The binder covered a patch of helices and loops where nonpolar side chains sit among charged and polar ones, and it initially reached the target's C-terminal tail too. The target is a BadM/Rrf2 family transcriptional regulator from the Terrabacteria group, possibly just one domain of it, and the binder is a nanobody.

Target sequence: MQLNKTTDYAVRIVMFLSQQNDIVTSEEISEATQVSKNYIMRILRKLSKAGLLKMVRGTKGGFQVAKPADEISLYDVIVIMEPTIQINPCLEDEEDCSLYATGSCPVRRFYLSLQEELESKLKSTTIEKLKNSGGGVRYLDSS

Starting nanobody: QVQLQESGGGLVQPGGSLRLSCAASGTIFGFSAMGWYRQAPGKERELVASINDYGDTRYAESVEGRFTISRDNVKNTLYLQMNSLKPEDTAMYYCRDFWSRSWGQGTQVTVSS

The predicted pose of the binder on its target:
């Protein structure tokens, strides 16, 4: 599995918005996250359609998260933005498996276990948890 | 939680130069893109220049080629070098941290003979 660049942008946008108390315009989101105006609206609409963001229309419109940061996981963002999160085609359909896998195939069983561990890790990794892990926070000297 | 303090404004003749500084302090989240805005009397605040963590810069068309944005990550200071100043550059200049959406108090630049 290799995540698309727009997925990384979506995670950045959700991290930014989860730290705001108000409705934020697409222009402000683009400035803060450094996601270009050409990509920003497509990502924002996709996240809104999936229910992760609220889109507010009108002259004072914009976007906000639909849930608190501790209720949004990396899994939630990734499955919206990626066509698949399967690590191998074998996991989608046994008949399409190039390993000629049966129900007892040890390679396919290992891939299933690894897939479950991957998904469990993504589901347990909330935006709040990422914020609190110390990445991206700095304390500046007052001098 | 970001504190921003601008300095370096003043009165200058047309064609002159000024260098603005913005000292940043407090807690910064790791996406620390910053920018300079300006607001002339009776007008809306407009973006003049911005710089991201990678050093990529953007400029308003009206200042491109005359102004240079830069930052010193050791001093946590944002700069704006303003050359070939014109009367239409007269405004209050503000520093902004884009992630926190924080503003400084502003520094006045006046270009007149």
């Amino acid at each position: 599995m290799q995540l698309n660049k727009t997925t990384d942008y979506a995670v950045r946008i959700v991290m930014f918005l989860s730290q705001q108390n108000d409705i934020v315009t697409s222009e402000e989101i683009s400035e803060a996250t450094q996601v270009s105006k050409n990509y920003i609206m497509r990502i924002l609409r996709k996240l809104s359609k999936a229910g992760l963001l609220k889109m507010v229309r009108g002259t004072k419109g914009g976007f906000q998260v639909a849930k608190p940061a501790d209720e949004i996981s990396l899994y939630d963002v990734i499955v919206i933005m990626e066509p698949t999160i399967q690590i191998n085609p074998c996991l989608e359909d046994e008949e399409d498996c190039s390993l000629y896998a049966t129900g007892s195939c040890p390679v396919r069983r290992f891939y299933l276990s690894l897939q479950e561990e991957l998904e469990s890790k993504l589901k347990s990794t909330t935006i709040e948890k990422l914020k609190n892990s110390g990445g991206g926070v700095r304390y500046l000297d007052s001098s | 939680q970001v504190q921003l303090q601008e300095s370096g404004g003043g009165l200058v003749q047309p064609g002159g130069s000024l260098r603005l500084s913005c000292a940043a302090s407090g807690t910064i989240f790791g996406f620390s893109a910053m920018g300079w805005y300006r607001q002339a009397p009776g007008k809306e605040r407009e973006l003049v220049a911005s710089i991201n963590d990678y050093g990529d810069t953007r400029y308003a068309e009206s200042v491109e080629g005359r102004f240079t944005i830069s930052r010193d990550n050791v001093k946590n200071t944002l700069y704006l070098q303003m050359n070939s100043l014109k009367p239409e550059d007269t405004a209050m200049y503000y520093c902004r941290d884009f992630w926190s959406r924080s503003w400084g108090q502003g520094t006045q630049v006046t270009v007149s003979s």

Residues are numbered sequentially along each chain, not by an antibody scheme. Every structure and binding outcome here was computed rather than measured. Each candidate was built from, and compared with, the best design so far, called the parent.

## Candidate 1: F29M + W99Y

The F29M + W99Y variant was predicted to engage the target less strongly than the parent did. In the parent, CDR1's Phe29 lay against target Met15, Gly136 and Val137, while CDR3's Trp99 packed against target Arg12, Phe16 and Thr33 and hydrogen-bonded to Gln19. Both replacements were smaller, perhaps underfilling these surfaces, but the variant had no reliable pose to inspect.

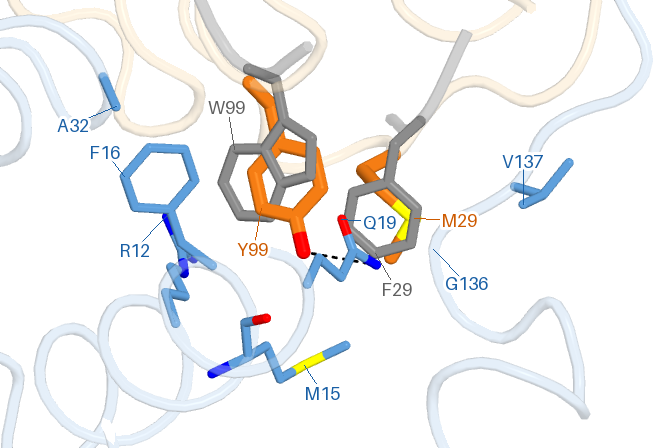
W99Y and F29M near target Arg12, Met15, Phe16 and Val137, with old side chains gray, new ones orange and target residues blue. In every panel, a dashed line is a polar contact in that particular model; the text follows the consensus of the predictions, so the two can differ.

## Candidate 2: R96Q + R101N

With R96Q + R101N in place, predicted binding was weaker. Both CDR3 arginines had formed salt bridges with target Glu28, and Arg101 also paired with target Asp22, hydrogen-bonded to Gln20 and leaned on Phe16 and Val24. Neutral amides cannot form salt bridges, which may explain why no convincing pose emerged.

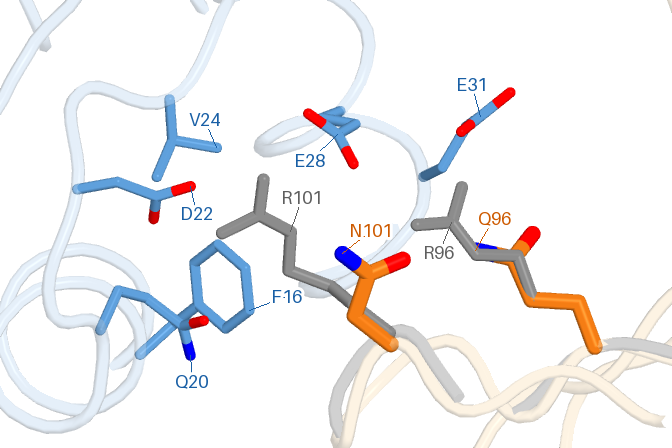
R101N and R96Q, overlaid on the parent's pose, near target Gln20, Asp22 and Glu28.

## Candidate 3: T27A + W99I

Making T27A + W99I gave poorer expected binding and an uncertain pose. CDR1's Thr27 had only grazed the target's tail, so the likelier cause was losing Trp99, whose broad ring and hydrogen-bond donor isoleucine lacks.

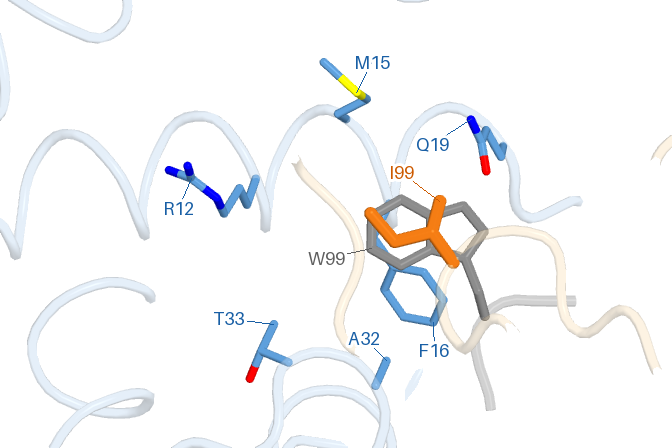
W99I near target Arg12, Phe16 and Gln19.

## Candidate 4: F29I + F98L

The F29I + F98L variant was modelled as binding more strongly and became the parent. Ile29 only brushed target Gln19, Lys131 and Gly136, and CDR3's Leu98 kept phenylalanine's contact with target Ala32 but not Glu31. Elsewhere, framework Leu47 gained packing against target Glu31, and CDR2's Ser50 a hydrogen bond to target Gln34. Smaller side chains may have let these other parts settle closer.

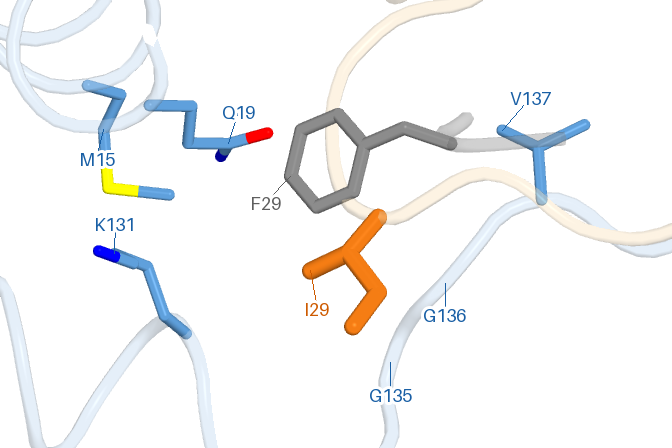
F29I near target Met15, Gln19, Lys131 and Gly136.

## Candidate 5: I28Y + N52L

With I28Y + N52L, predicted binding was far weaker, and the pose was unresolved. CDR1's Ile28 had skimmed the target's tail, and CDR2's Asn52 had rested against target Gln34. A bulky ring might have crowded the tail, or leucine might have been a poor partner for glutamine's amide.

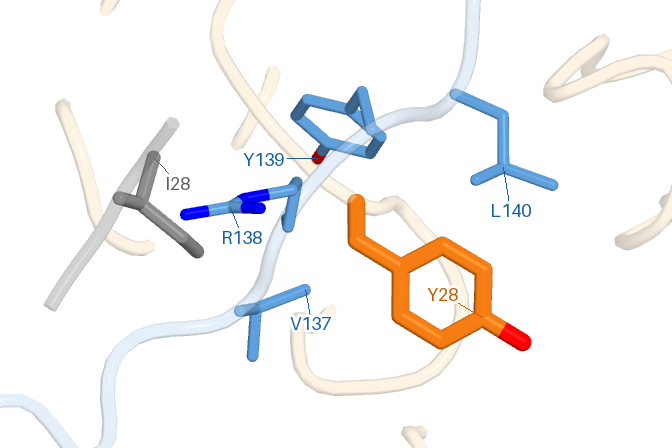
I28Y, overlaid on the parent's pose, beside target Val137 through Leu140.

## Candidate 6: I28V + M34V

Expected binding after I28V + M34V was comparable, and the parent stayed. In CDR1, Val28 formed a backbone hydrogen bond with target Val137, and Val34 grazed target Tyr139, whereas methionine had no steady contact. Binder Ala33 gained packing on target Gln34, but Ser50 lost its hydrogen bond there, so gains and losses may have cancelled.

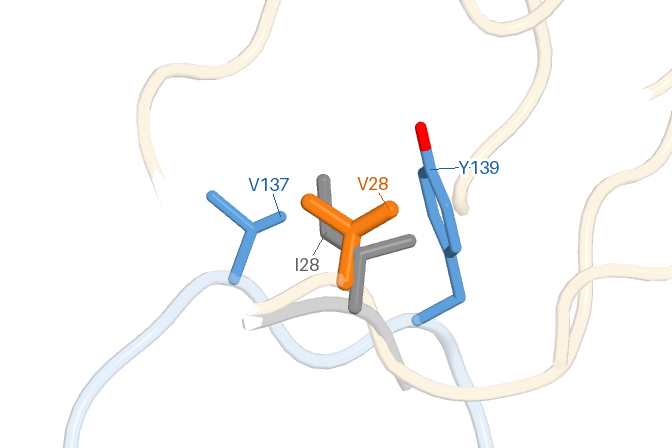
I28V beside target Val137 and Tyr139.

## Candidate 7: I28T + N52D

The I28T + N52D variant was predicted to engage the target far less strongly, with no dependable pose. It put a polar group by the target's tail and a negative charge by target Gln34. Both candidates that replaced Asn52 fared badly, hinting that its neutral amide mattered, though both also changed Ile28.

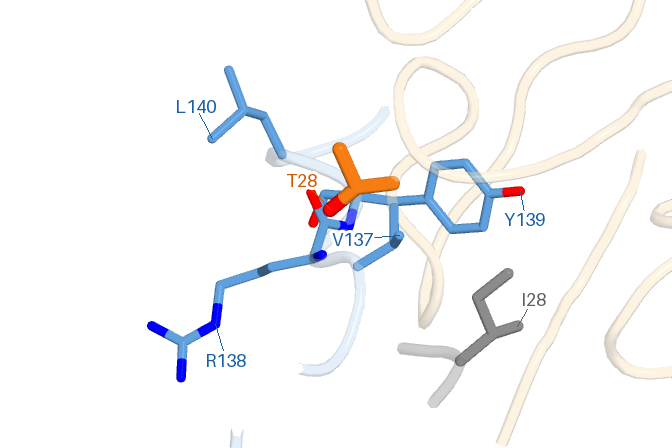
I28T, overlaid on the parent's pose, beside target Val137 through Leu140.

## Candidate 8: R58K + W99F

With R58K + W99F, modelled binding was much weaker, and the binder could not be placed reliably. CDR2's Arg58 had only light contacts around target Gln34. Trp99, however, had spread across target Arg12, Met15, Phe16, Gln19, Ala32 and Thr33. Like tyrosine and isoleucine, phenylalanine probably covered too little of this surface.

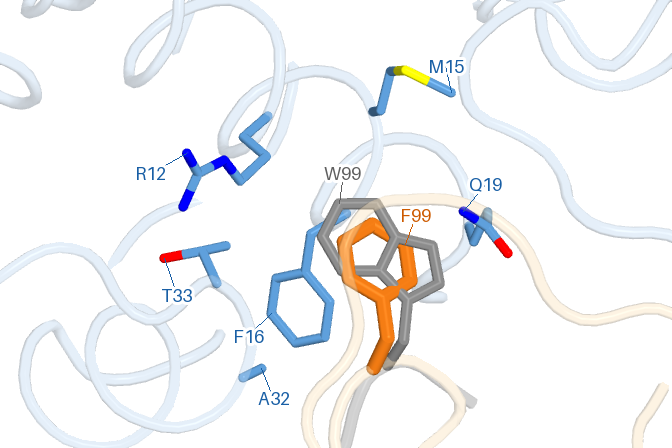
W99F among target Arg12, Met15, Phe16, Gln19 and Ala32.

## Candidate 9: I29W + L98V

Making I29W + L98V gave far poorer expected binding and no trustworthy pose. Tryptophan may have been too large where Ile29 brushed target Gln19, Lys131 and Gly136, or valine too short to keep Leu98's contact with target Ala32.

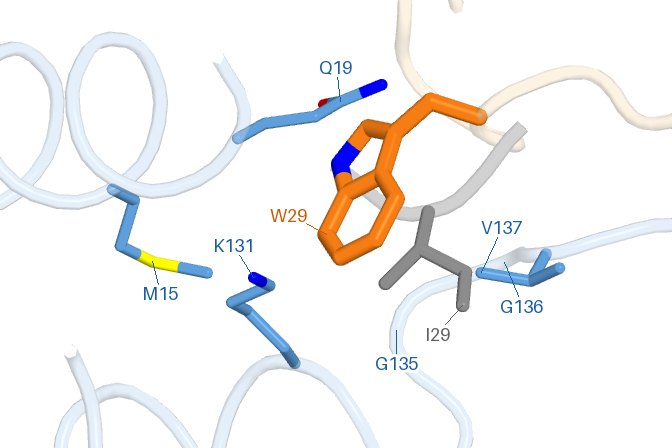
I29W near target Gln19, Lys131 and Gly136.

## Candidate 10: G26S + R96H

The G26S + R96H variant was predicted to bind far less strongly, and its placement was uncertain. CDR1's Gly26 had merely grazed target Tyr139. Histidine, shorter than arginine and mostly uncharged, probably could not maintain Arg96's salt bridge with target Glu28, though losing glycine's flexibility may also have mattered.

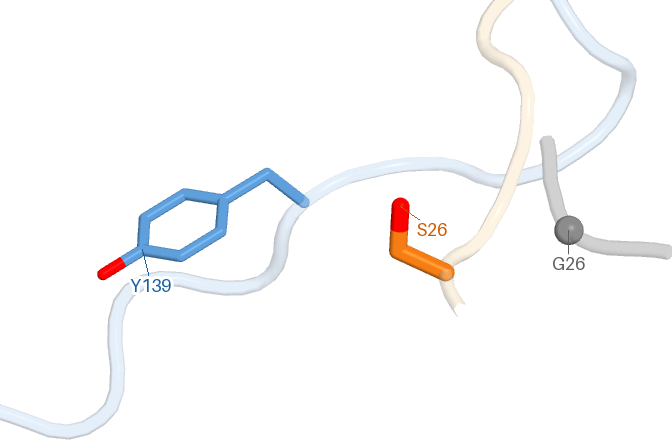
G26S beside target Tyr139.

## Candidate 11: A33V + D53E

With A33V + D53E, predicted binding was far stronger, and this became the parent. CDR2's Asp53 had only brushed target Val137. In a shifted pose, Glu53 formed a salt bridge with target Arg12 and a backbone hydrogen bond with Arg138, plausibly helped by its longer reach. CDR1's Val33 lightly touched target Arg12, Glu31 and Ala32, where alanine had touched only Ala32. Either substitution could have contributed.

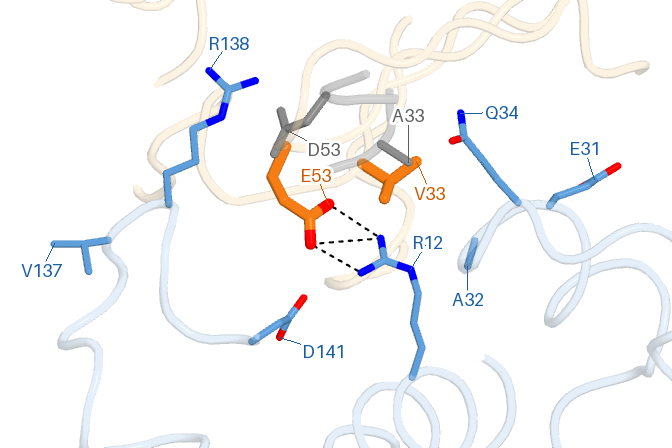
D53E and A33V near target Arg12, Glu31, Ala32 and Arg138.

## Candidate 12: S50N + R58Y

Expected binding after S50N + R58Y was far poorer. Ser50 had hydrogen-bonded to target Gln34, and Arg58 now packed against it in the parent; Asn50 only grazed it, and Tyr58 made no lasting contact. The pose moved, and binder Tyr37 and Leu47 lost target Glu31, while binder Asp56 lost its backbone hydrogen bond to target Gln34. New packing by binder Phe31 and Val33 apparently could not compensate.

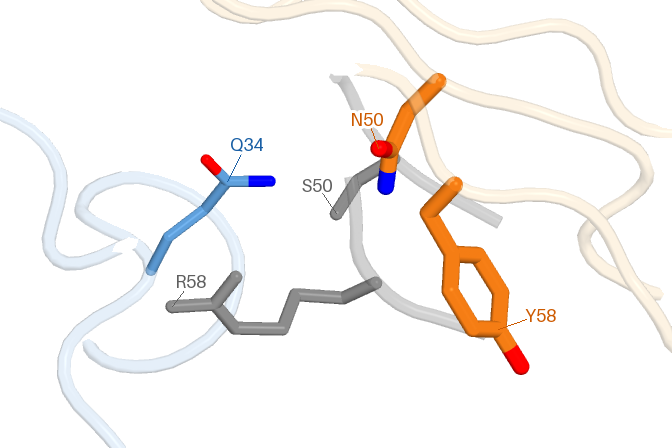
S50N and R58Y around target Gln34.

## Candidate 13: F31L + Y54D

The F31L + Y54D variant was modelled as binding about as strongly as the parent, which was retained. CDR1's Phe31 had lain along target Gly136, Val137 and Arg138; Leu31 kept Arg138 and added a backbone hydrogen bond to it. CDR2's Asp54 lost tyrosine's glancing contacts with target Arg12 and Arg138. Neither ring seemed essential.

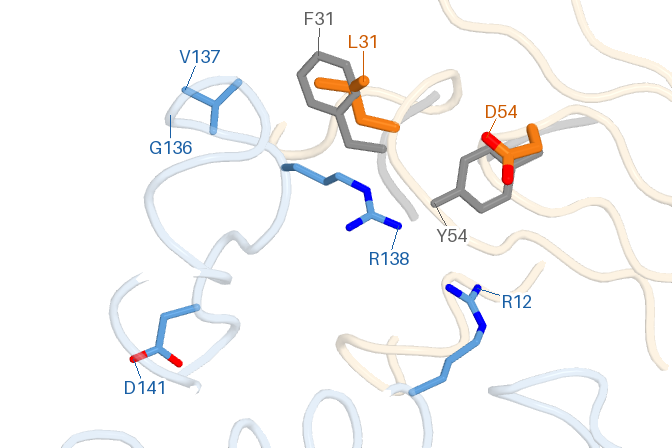
F31L and Y54D near target Arg12 and Gly136 through Arg138.

## Candidate 14: F31K + S100K

With F31K + S100K, predicted binding was stronger, giving a new parent. The pose shifted, and Lys31 gave up phenylalanine's packing on the target's tail. CDR3's Lys100, like the serine before it, had no steady contact. The contacts did not explain the gain.

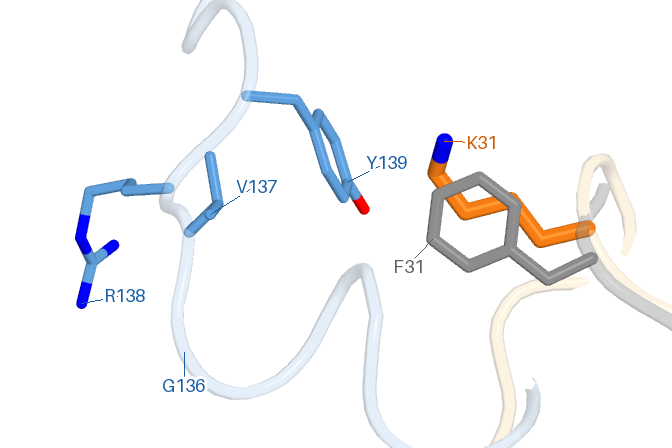
F31K near target Gly136 through Tyr139.

## Candidate 15: K31E + V33D

Making K31E + V33D gave much poorer expected binding and no credible pose. Lys31 had made no steady contact, and Val33 had lightly touched target Arg12 and Ala32. Aspartate may have been costly to bury there, or the added negative charge may have been repelled by the target's acidic residues.

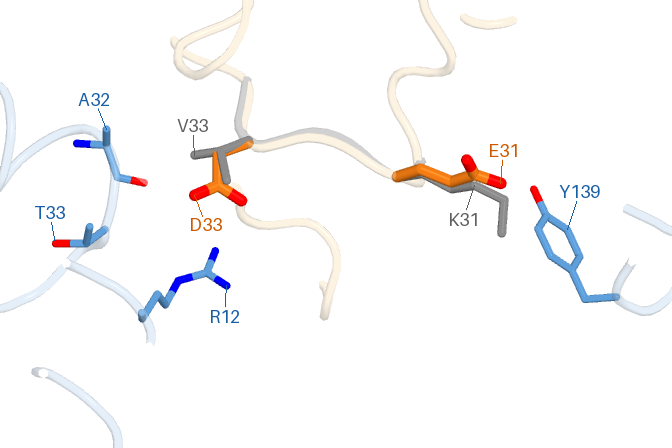
K31E and V33D, overlaid on the parent's pose, near target Arg12, Ala32 and Tyr139.

## Candidate 16: V33A + K100D

The V33A + K100D variant was predicted to engage the target less strongly. Ala33 lost valine's light contact with target Arg12, and Leu98 slipped off target Glu31, although Arg101 gained a hydrogen bond to target Gln20 and packing on Val24. Position 100 still made no steady contact, so lost bulk and reversed charge were both plausible causes.

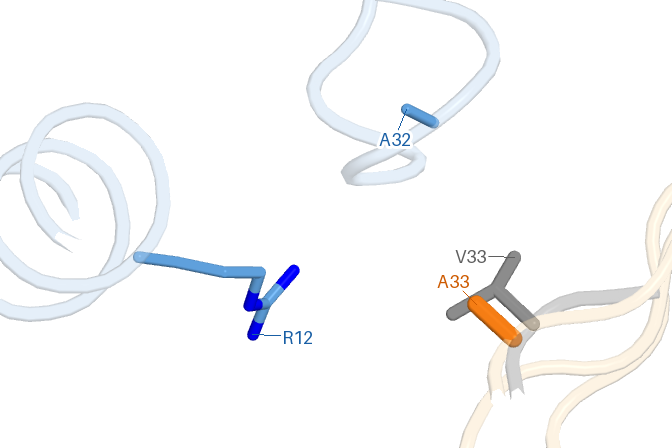
V33A near target Arg12 and Ala32.

## Candidate 17: K31L + R101K

With K31L + R101K, modelled binding was far weaker, with no settled pose. Leucine had been tolerated at binder position 31 in an earlier parent, which pointed toward Arg101. Lysine keeps the charge but lacks the broad guanidinium group that probably let arginine bridge target Asp22 and Glu28 while resting on Gln20.

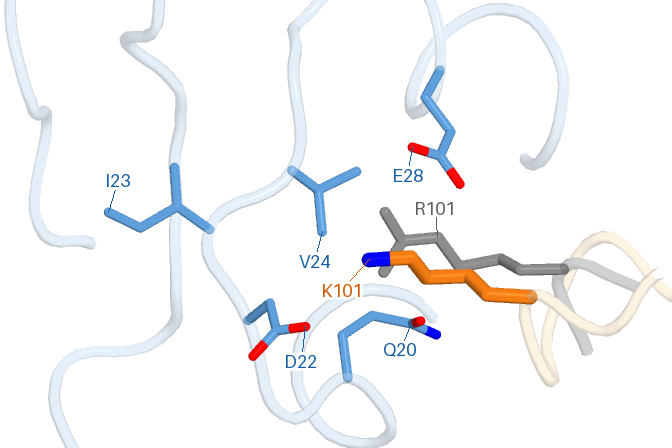
R101K near target Gln20, Asp22 and Glu28.

## Candidate 18: D56N + R58N

Expected binding after D56N + R58N was comparable, so the parent stayed. In CDR2, Asn56 kept the backbone hydrogen bond to target Gln34, while Asn58 only grazed the residue that arginine had packed against. Neither charge appeared necessary, at least when both were removed together.

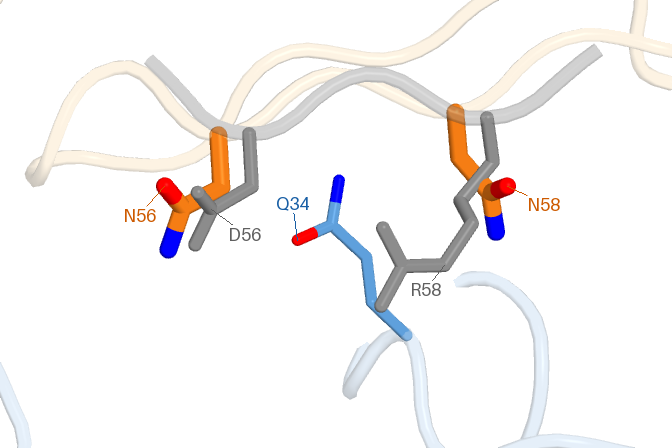
D56N and R58N beside target Gln34.

## What this target wants

The best design was candidate 14, carrying F29I + F31K + A33V + D53E + F98L + S100K. It had a confidently modelled interface and was predicted to bind far better than the starting nanobody.

Final nanobody: QVQLQESGGGLVQPGGSLRLSCAASGTIIGKSVMGWYRQAPGKERELVASINEYGDTRYAESVEGRFTISRDNVKNTLYLQMNSLKPEDTAMYYCRDLWKRSWGQGTQVTVSS

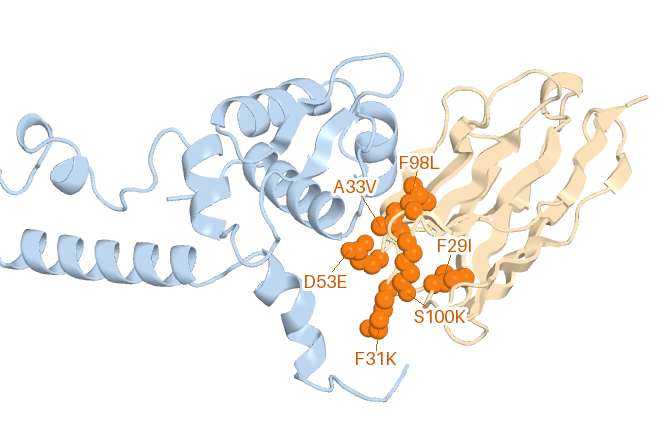
The final complex, with the target pale blue, the binder pale orange and side chains that differ from the start as orange spheres.

The predictions favored tryptophan at binder position 99, covering target Arg12, Met15, Phe16, Gln19 and Ala32, with leucine at 98 against target Glu31 and Ala32. They favored arginines at 96 and 101 facing the acidic patch of target Glu28 and Asp22, and glutamate at 53 reaching target Arg12. Small, neutral hydrogen-bonders, Ser50 and Asn52, suited target Gln34, while framework Tyr37 and Leu47 enclosed target Glu31. Packing on the target's tail appeared dispensable.

Substitutions came in pairs, so individual roles remain inferences. Still, the predictions argued against shrinking Trp99, replacing either CDR3 arginine, disturbing Ser50 or Asn52, and adding acidic side chains at binder positions 31, 33 or 100.